Student: The target is the divalent-cation tolerance protein CutA from Parasphingorhabdus: MTGSLSLIYSTFGSEEEARDVAKTLLLEKLIACANHFPAILSQYEYQGKFHEDREFPVLFKTAPELVKPAGERLLGLHSFDTPAVLHWQVEASNPGYEKWLLGQLIKPPR

The starting nanobody is: DVQLVESGGGLVQPGGSLRLSCAYSGSIFSIIVIDWYRQAPGKERELVAGILILLDSNADSTNYADSVKGRFTISRDSAKNTVYLQMNSLKPEDTAVYYCNARQVRDGVEYEYWGQGTQVTVSS

Folding the sequences together gives this model.
């Protein structure tokens, strides 16, 4: 496996926002895929208060070289003051999937 | 549409430096990719360096051909909508016409634009 992929994880306050953000990133070719998950319970402290909220997680799939611009675009689209935008690099076990994914993204001409 | 204006080419001695500029204007979406290509006589056009620019952000993504790493630097001035290629330690092998290329994507459609090129000659 010579190529690598990257995952980006974020959560949203509504399904509608999650879908709109994912669509924008897809149509800009910054990501190739977005997996939407059922709502989760998020527990955290913020500004000295304990919170429990429903949030809608999304796993975005892209190339390592697009992680920074995709992450920045996601931050700009996100409605939260301090959204989670986390990423990590992964290896694809399926070369056909890897090729398809990379083929969906904005690239320099050859 | 996007317009590209290259400048900064010329004649320089080996070991010298030049800075190329690519000014881009027109209908700019949220993301624009600016690449420098070069083509030497009798050779295929090759990628030299590229920068992906997200408007209203400083999170640029840059890349370089192996033959220019450590010698060339791509950068931008967002206030002037201009991308620069700083070329240091120039060699005769760097002699070529240098082209600026722009690409943007809207609604899943990719648009591509080329400048007319600027000549760089490295000779004693």
């Amino acid at each position: 496996m010579t190529g690598s992929l990257s995952l980006i994880y974020s959560t949203f306050g509504s399904e509608e926002e999650a879908r709109d953000v994912a669509k924008t990133l897809l149509l800009e070719k910054l990501i190739a895929c977005a997996n939407h998950f059922p709502a989760i319970l998020s527990q955290y402290e913020y500004q000295g208060k304990f919170h429990e909220d429903r949030e809608f997680p999304v796993l975005f799939k892209t190339a390592p070289e697009l992680v920074k611009p995709a992450g920045e675009r996601l931050l700009g689209l996100h409605s939260f003051d301090t959204p989670a935008v986390l990423h990590w690099q992964v290896e694809a076990s399926n070369p056909g999937y890897e090729k398809w994914l990379l083929g969906q993204l904005i690239k320099p001409p050859r | 549409d996007v317009q590209l204006v290259e400048s900064g080419g010329g004649l320089v001695q080996p070991g010298g430096s030049l800075r190329l500029s690519c000014a881009y204007s027109g209908s700019i979406f949220s993301i624009i990719v600016i690449d420098w290509y070069r083509q030497a006589p009798g050779k295929e056009r090759e990628l030299v360096a590229g920068i992906l620019i997200l408007l209203d952000s400083n999170a640029d993504s840059t890349n370089y051909a192996d033959s220019v790493k450590g010698r060339f630097t791509i950068s931008r001035d967002s206030a002037k909508n201009t991308v620069y290629l700083q070329m240091n330690s120039l060699k005769p092998e760097d002699t070529a016409v240098y082209y600026c290329n722009a690409r943007q994507v809207r609604d899943g459609v990719e648009y591509e634009y080329w400048g007319q090129g600027t000549q760089v000659t490295v000779s004693s």

All structures and binding outcomes here are computed predictions, not laboratory measurements.

Numbering each chain sequentially, what happens with isoleucine in place of Arg103 and tyrosine in place of Glu110, both in the binder's CDR3?

Tutor: Arg103 lies against the target's Lys107 and hydrogen-bonds to its backbone, while Glu110 only grazes Lys29, Ile106 and Lys107. The pair ranks far worse, with no reliable placement of the binder. Isoleucine cannot make arginine's side-chain bond, which may matter, but either change could be responsible.

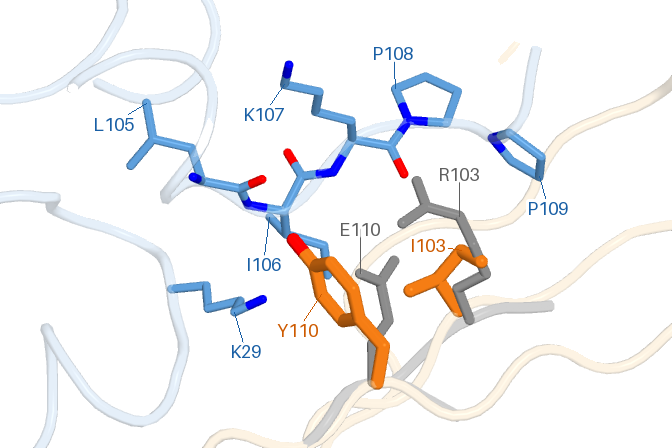
Isoleucine at 103 and tyrosine at 110, overlaid on the earlier pose near Lys29, Ile106 and Lys107, with old side chains gray, new ones orange and target residues blue. Throughout, dashed lines are the polar contacts of just the one model drawn; only those that persist from model to model count as bonds in the text.

Student: What about glutamine in place of Leu52 and tyrosine in place of Leu54, in CDR2?

Tutor: Both leucines rest on a target helix, Leu52 at Pro69 and Leu54 at Glu72 and Arg73. This comes out far behind in the prediction, and the pose is uncertain. Polar groups may suit these spots poorly.

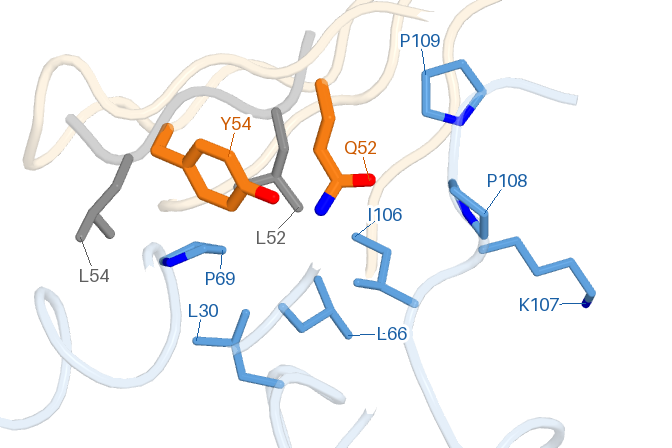
Glutamine at 52 and tyrosine at 54, with the target's Leu30, Leu66 and Pro69.

Student: And phenylalanine in place of Leu54, with glutamate in place of Arg103?

Tutor: These alter the contact with the target's Glu72 and Arg73 and the bond to its Lys107. The combination is predicted to be severely damaging. Without a dependable pose, I cannot separate the bulkier ring from the reversed charge.

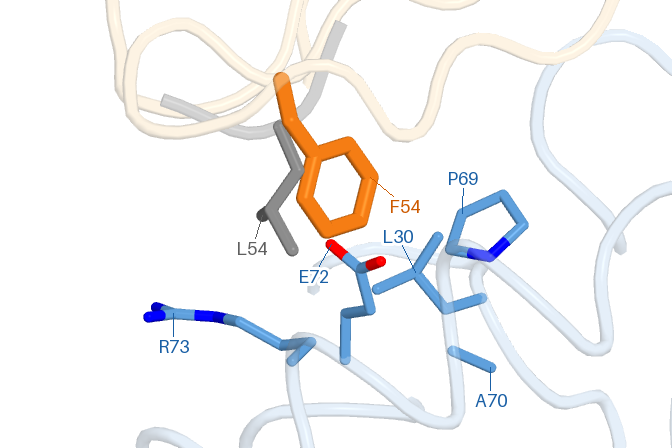
Phenylalanine at 54 near the target's Pro69, Glu72 and Arg73.

Student: Suppose phenylalanine in place of Leu54 comes with glutamate in place of Gly108?

Tutor: Leu54 meets the same helix, and Gly108, in CDR3, makes a backbone-to-backbone hydrogen bond with the target's Leu27. The pair is expected to reduce affinity sharply and yields no trustworthy pose. A side chain at 108 might crowd that close approach, though phenylalanine is equally suspect.

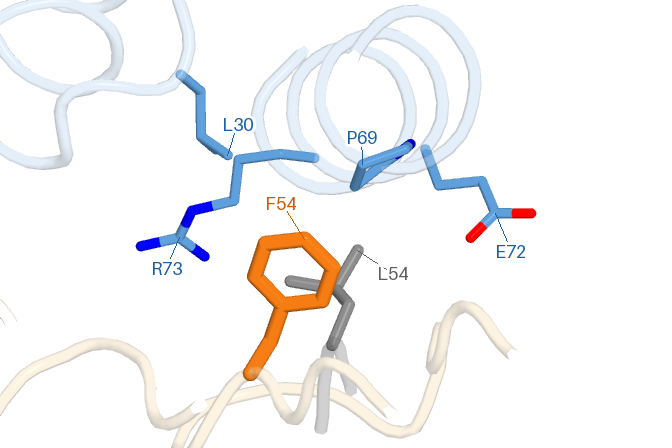
Phenylalanine at 54 beside the target's Leu30, Pro69, Glu72 and Arg73.

Student: How about glutamate in place of Leu54 and tyrosine in place of Arg103?

Tutor: Again the old residues touch the target's Glu72, Arg73 and Lys107. The variant ranks worse. Glu54 keeps its neighbors and adds a hydrogen bond to Arg73's backbone, but Tyr103 meets Ile106 instead of Lys107. Elsewhere, the binder's Glu110 gains a salt bridge to Lys29, and its Ile31 loses Glu28. The new contacts apparently fail to repay the losses.

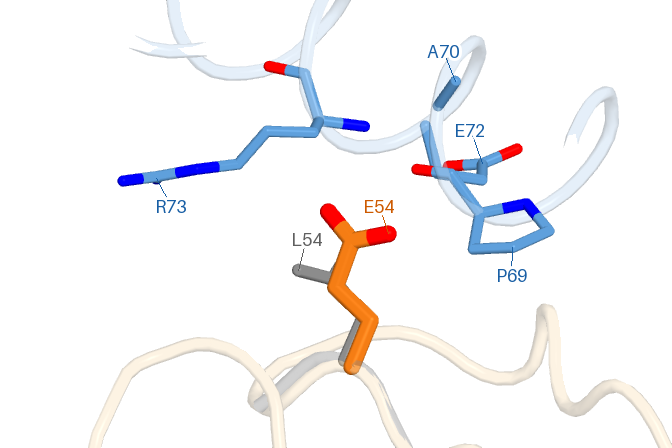
Glutamate at 54 with the target's Pro69, Glu72 and Arg73.

Student: What does threonine in place of Ser30 do, together with aspartate in place of Glu112?

Tutor: Ser30, in CDR1, hydrogen-bonds to the target's Glu28; Glu112, in CDR3, has no lasting contact. This comes out ahead in the prediction and becomes the best design so far. Thr30 trades the bond for contact with the target's Arg73, while Asp112 stays clear. The contacts do not readily explain the gain.

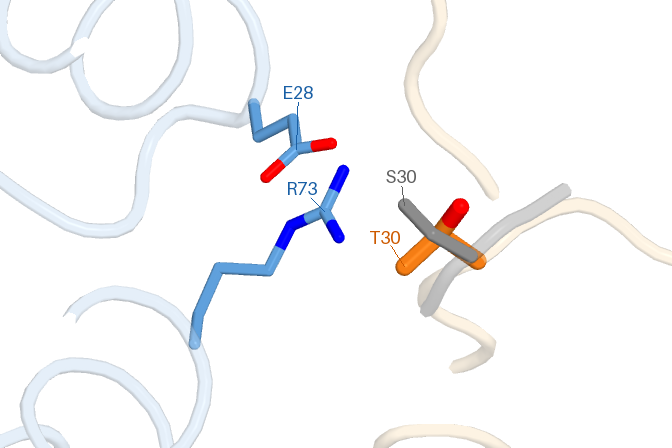
Threonine at 30 with the target's Glu28 and Arg73.

Student: From there, what about leucine in place of Ile31 and lysine in place of Leu54?

Tutor: Ile31, in CDR1, sits against the target's Glu28 and Leu30, and Leu54 now spans Pro69, Glu72 and Arg73. The pair is predicted to be very damaging, leaving the pose unresolved. Lysine might be repelled by Arg73, but the altered shape at 31 could also contribute.

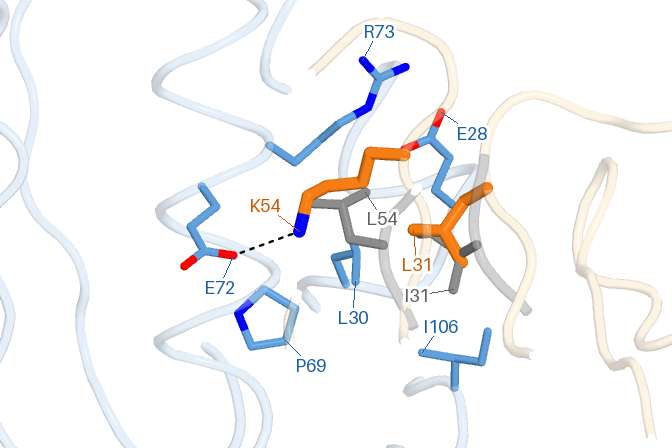
Leucine at 31 and lysine at 54, with the target's Glu28, Leu30, Glu72 and Arg73.

Student: And asparagine in place of both Leu52 and Asp112?

Tutor: Leu52 covers the target's Pro69, while Asp112 touches nothing steadily. The result ranks far worse, with no credible pose. I suspect position 52, since a small polar amide is a poor partner for proline's hydrocarbon ring, but the changes are not separated.

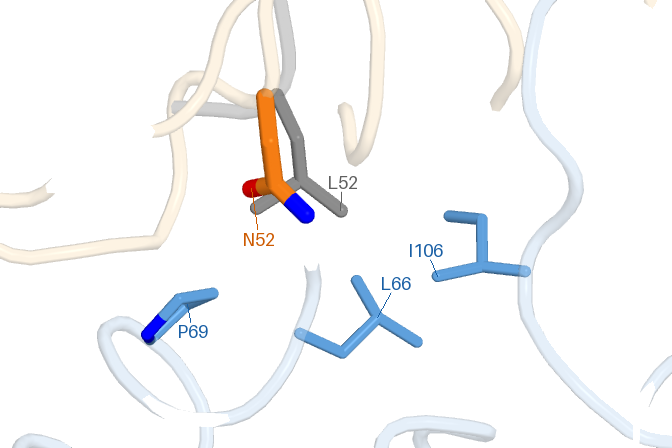
Asparagine at 52, overlaid on the earlier pose near the target's Leu66, Pro69 and Ile106.

Student: What happens with tyrosine in place of Ile31 and phenylalanine in place of Leu52?

Tutor: Ile31 touches the target's Glu28 and Leu30, and Leu52 its Pro69. Together the changes are expected to enhance affinity, and both are carried forward. Tyr31 hydrogen-bonds to Glu28's backbone and contacts Leu30 and Ile106; Phe52 reaches Leu30, Leu66 and Pro69. The binder's Thr30 and Ser57 gain bonds to Glu28 and Glu72, although its Val33, Ala59 and Ser61 lose contacts. The rings probably cover the hydrophobic patch around Leu30 more fully, but neither can claim the credit alone.

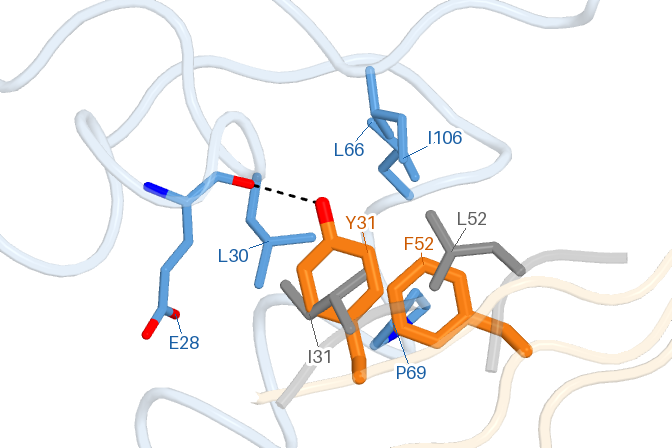
Tyrosine at 31 and phenylalanine at 52, with the target's Glu28, Leu30, Leu66, Pro69 and Ile106.

Student: Now glutamate in place of Phe52 and leucine in place of Arg103?

Tutor: Phe52 occupies that patch, and Arg103 runs along the target's Lys107, Pro108 and Pro109, still bonded to the backbone. This falls far behind in the prediction, without a settled pose. Burying a charge among hydrophobic residues and removing the bond could each be costly.

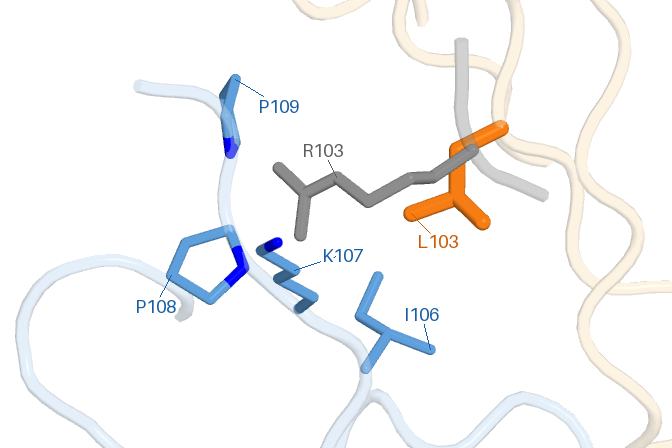
Leucine at 103 near the target's Ile106, Lys107, Pro108 and Pro109.

Student: What about tyrosine in place of Leu54 and serine in place of Val105?

Tutor: Leu54 leans on the target's Glu72 and Arg73, and Val105, in CDR3, on Glu28, Lys29 and Ile106. The pair ranks much worse. Tyr54 bonds to Pro69's backbone and Ser105 to Leu27's, but they lose Glu72 and Ile106 respectively, and the binder's Ser57 loses its bond. New hydrogen bonds seem a poor exchange for the earlier fit.

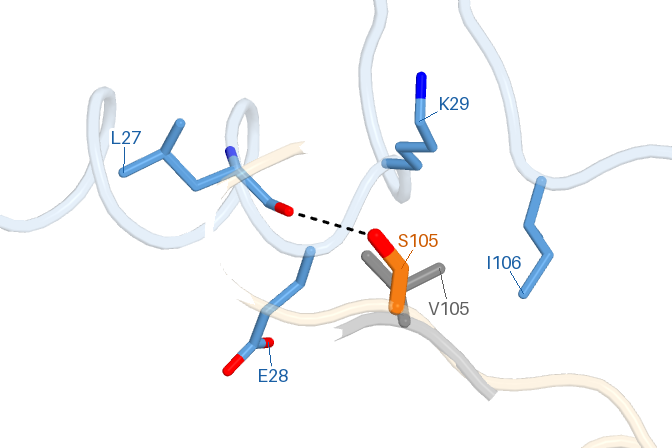
Serine at 105 with the target's Leu27, Glu28, Lys29 and Ile106.

Student: And valine in place of Leu54, alone?

Tutor: Leucine reaches both Glu72 and Arg73 on the target. Valine is expected to reduce affinity. It touches Pro69 and Glu72 but misses Arg73. Since both residues are hydrophobic, this isolated change suggests that leucine's length and shape matter.

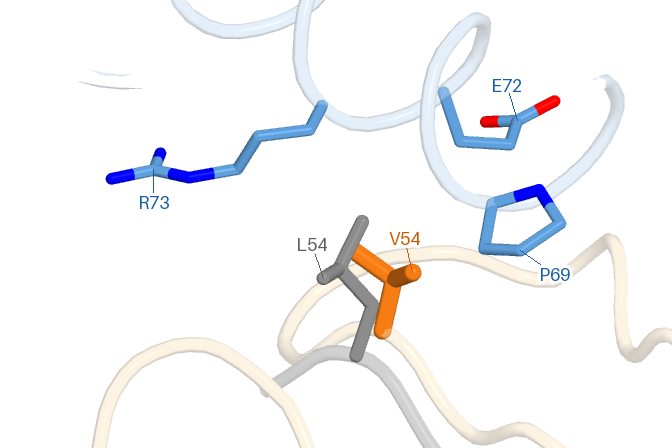
Valine at 54 with the target's Pro69, Glu72 and Arg73.

Student: How do glycine in place of Ala59 and tryptophan in place of Gln104 fare?

Tutor: Ala59, in CDR2, touches the target's Glu72; Gln104, in CDR3, has no stable partner. The pair is predicted to be tolerated, ranking about level, and is not kept. Gly59 loses its contact and Trp104 merely brushes Ile106. The binder's Glu110 gains a salt bridge to Lys29, perhaps offsetting contacts lost by its Thr30, Ser57 and Arg103.

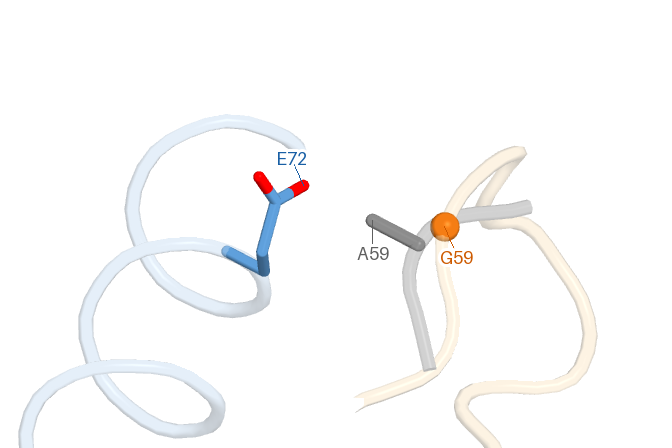
Glycine at 59 beside the target's Glu72.

Student: What about serine in place of Thr30, restoring the original residue?

Tutor: Thr30 now hydrogen-bonds to the target's Glu28 and presses against Glu28 and Arg73. Serine is predicted to be advantageous, giving a new best design so far. It keeps just the bond, while the binder's Glu110 leaves Ile106 and forms a salt bridge with Lys29. Threonine's methyl may be unnecessary beside the new rings. Its earlier success came with Asp112, so it may never have been the helpful change.

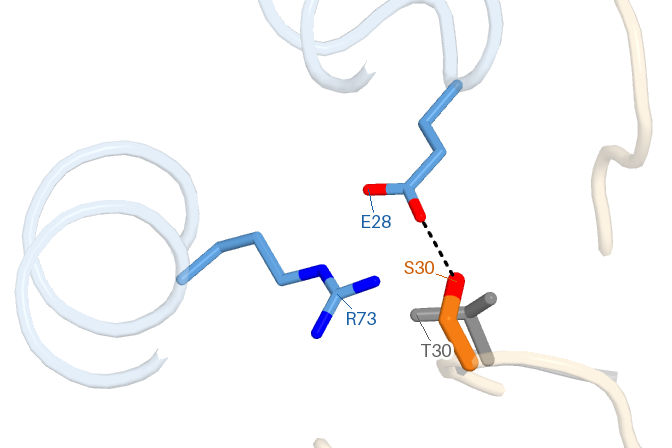
Serine at 30 with the target's Glu28 and Arg73.

Student: And asparagine in place of both Asp107 and Asp112, in CDR3?

Tutor: Asp107 skims the target's Leu27, and Asp112 by now rests on Pro109. The ranking is essentially unchanged, so both aspartates stay. The asparagines make the same contacts, suggesting that neither negative charge is essential.

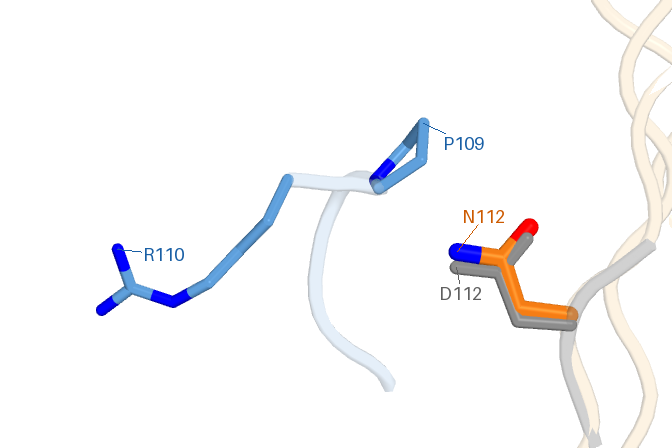
Asparagine at 112 near the target's Pro109 and Arg110.

Student: What follows from glutamate in place of Asp56 and proline in place of Val105?

Tutor: Asp56, in CDR2, hardly meets the target's Arg73, while Val105 touches Glu28, Lys29 and Ile106. A large drop in affinity is predicted. Glu56 finds no steady partner, Pro105 loses Ile106, and contacts shift along the target's tail, from Lys107 to Arg110. Proline may distort CDR3, though its effect is not isolated.

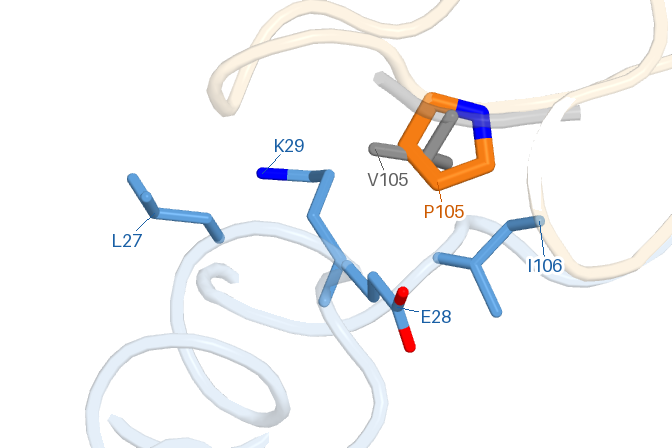
Proline at 105 with the target's Leu27, Glu28, Lys29 and Ile106.

Student: What about leucine in place of Asn101?

Tutor: Asn101, in CDR3, lies against the target's Pro109. Leucine comes out behind in the prediction. It loses that contact, and the binder's Arg103 no longer nestles against Lys107 and Pro108, despite gains at its Tyr37 and Leu47. The bulkier side chain probably shifts the target's tail.

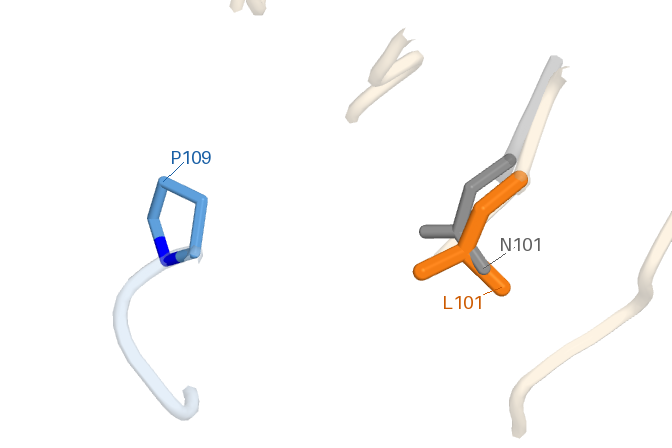
Leucine at 101 near the target's Pro109.

Student: And threonine in place of Val105, with aspartate in place of Arg106?

Tutor: Val105 contacts the target's Glu28, Lys29 and Ile106; the binder's Arg106 has no persistent partner. This ranks worse. Asp106 also stays clear, and Thr105, though shaped like valine, loses the target's Ile106. A hydroxyl may suit that hydrophobic neighbor poorly, but the charge reversal could matter too.

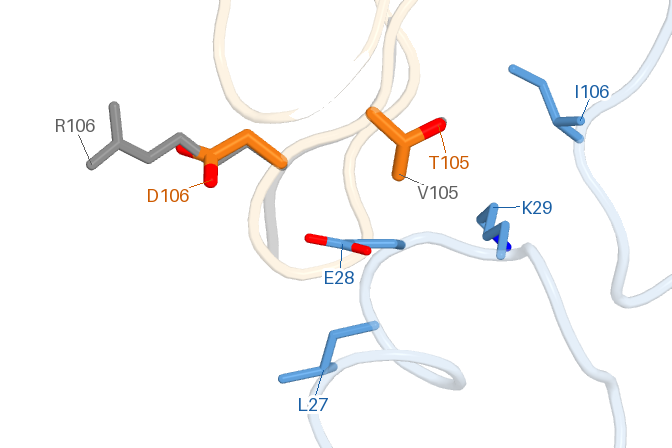
Threonine at 105 and aspartate at 106, with the target's Leu27, Glu28, Lys29 and Ile106.

Student: Which design is best overall?

Tutor: The one from the round that restores Ser30: DVQLVESGGGLVQPGGSLRLSCAYSGSIFSYIVIDWYRQAPGKERELVAGIFILLDSNADSTNYADSVKGRFTISRDSAKNTVYLQMNSLKPEDTAVYYCNARQVRDGVEYDYWGQGTQVTVSS

It differs from the start by Tyr31, Phe52 and Asp112, ranks far better, and has a confidently predicted interface.

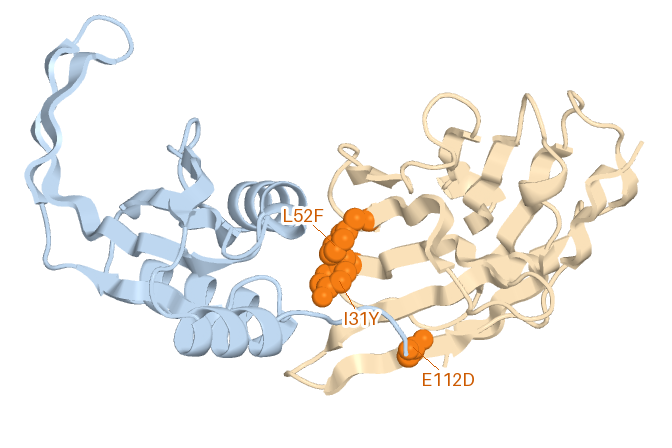
The final complex, with the target pale blue, the binder pale orange and side chains that differ from the start as orange spheres.

Student: So what does this target want from a binder?

Tutor: The predictions favor aromatic rings at binder positions 31 and 52, supported as a pair, over the target's Leu30, Pro69 and Ile106. They favor leucine at 54 against Glu72 and Arg73, valine at 105 reaching Ile106, and a small hydrogen-bonding serine at 30 facing Glu28.

Along the target's tail, they favor Arg103 bonding to Lys107's backbone and a compact Asn101 against Pro109, which the framework's Tyr37 and Trp114 also touch. The best design further has Gly108 bonding to Leu27's backbone and Glu110 forming salt bridges with Lys29 and Lys107.

The clearest things to avoid, each tested alone, are valine at 54, leucine at 101 and, with the rings present, threonine at 30. Polar residues at 52, other replacements for Leu54, and any tested replacement for Arg103, Val105 or Gly108 also rank worse, though always alongside another change. Here, an added hydrogen bond is not predicted to make up for a poorer fit.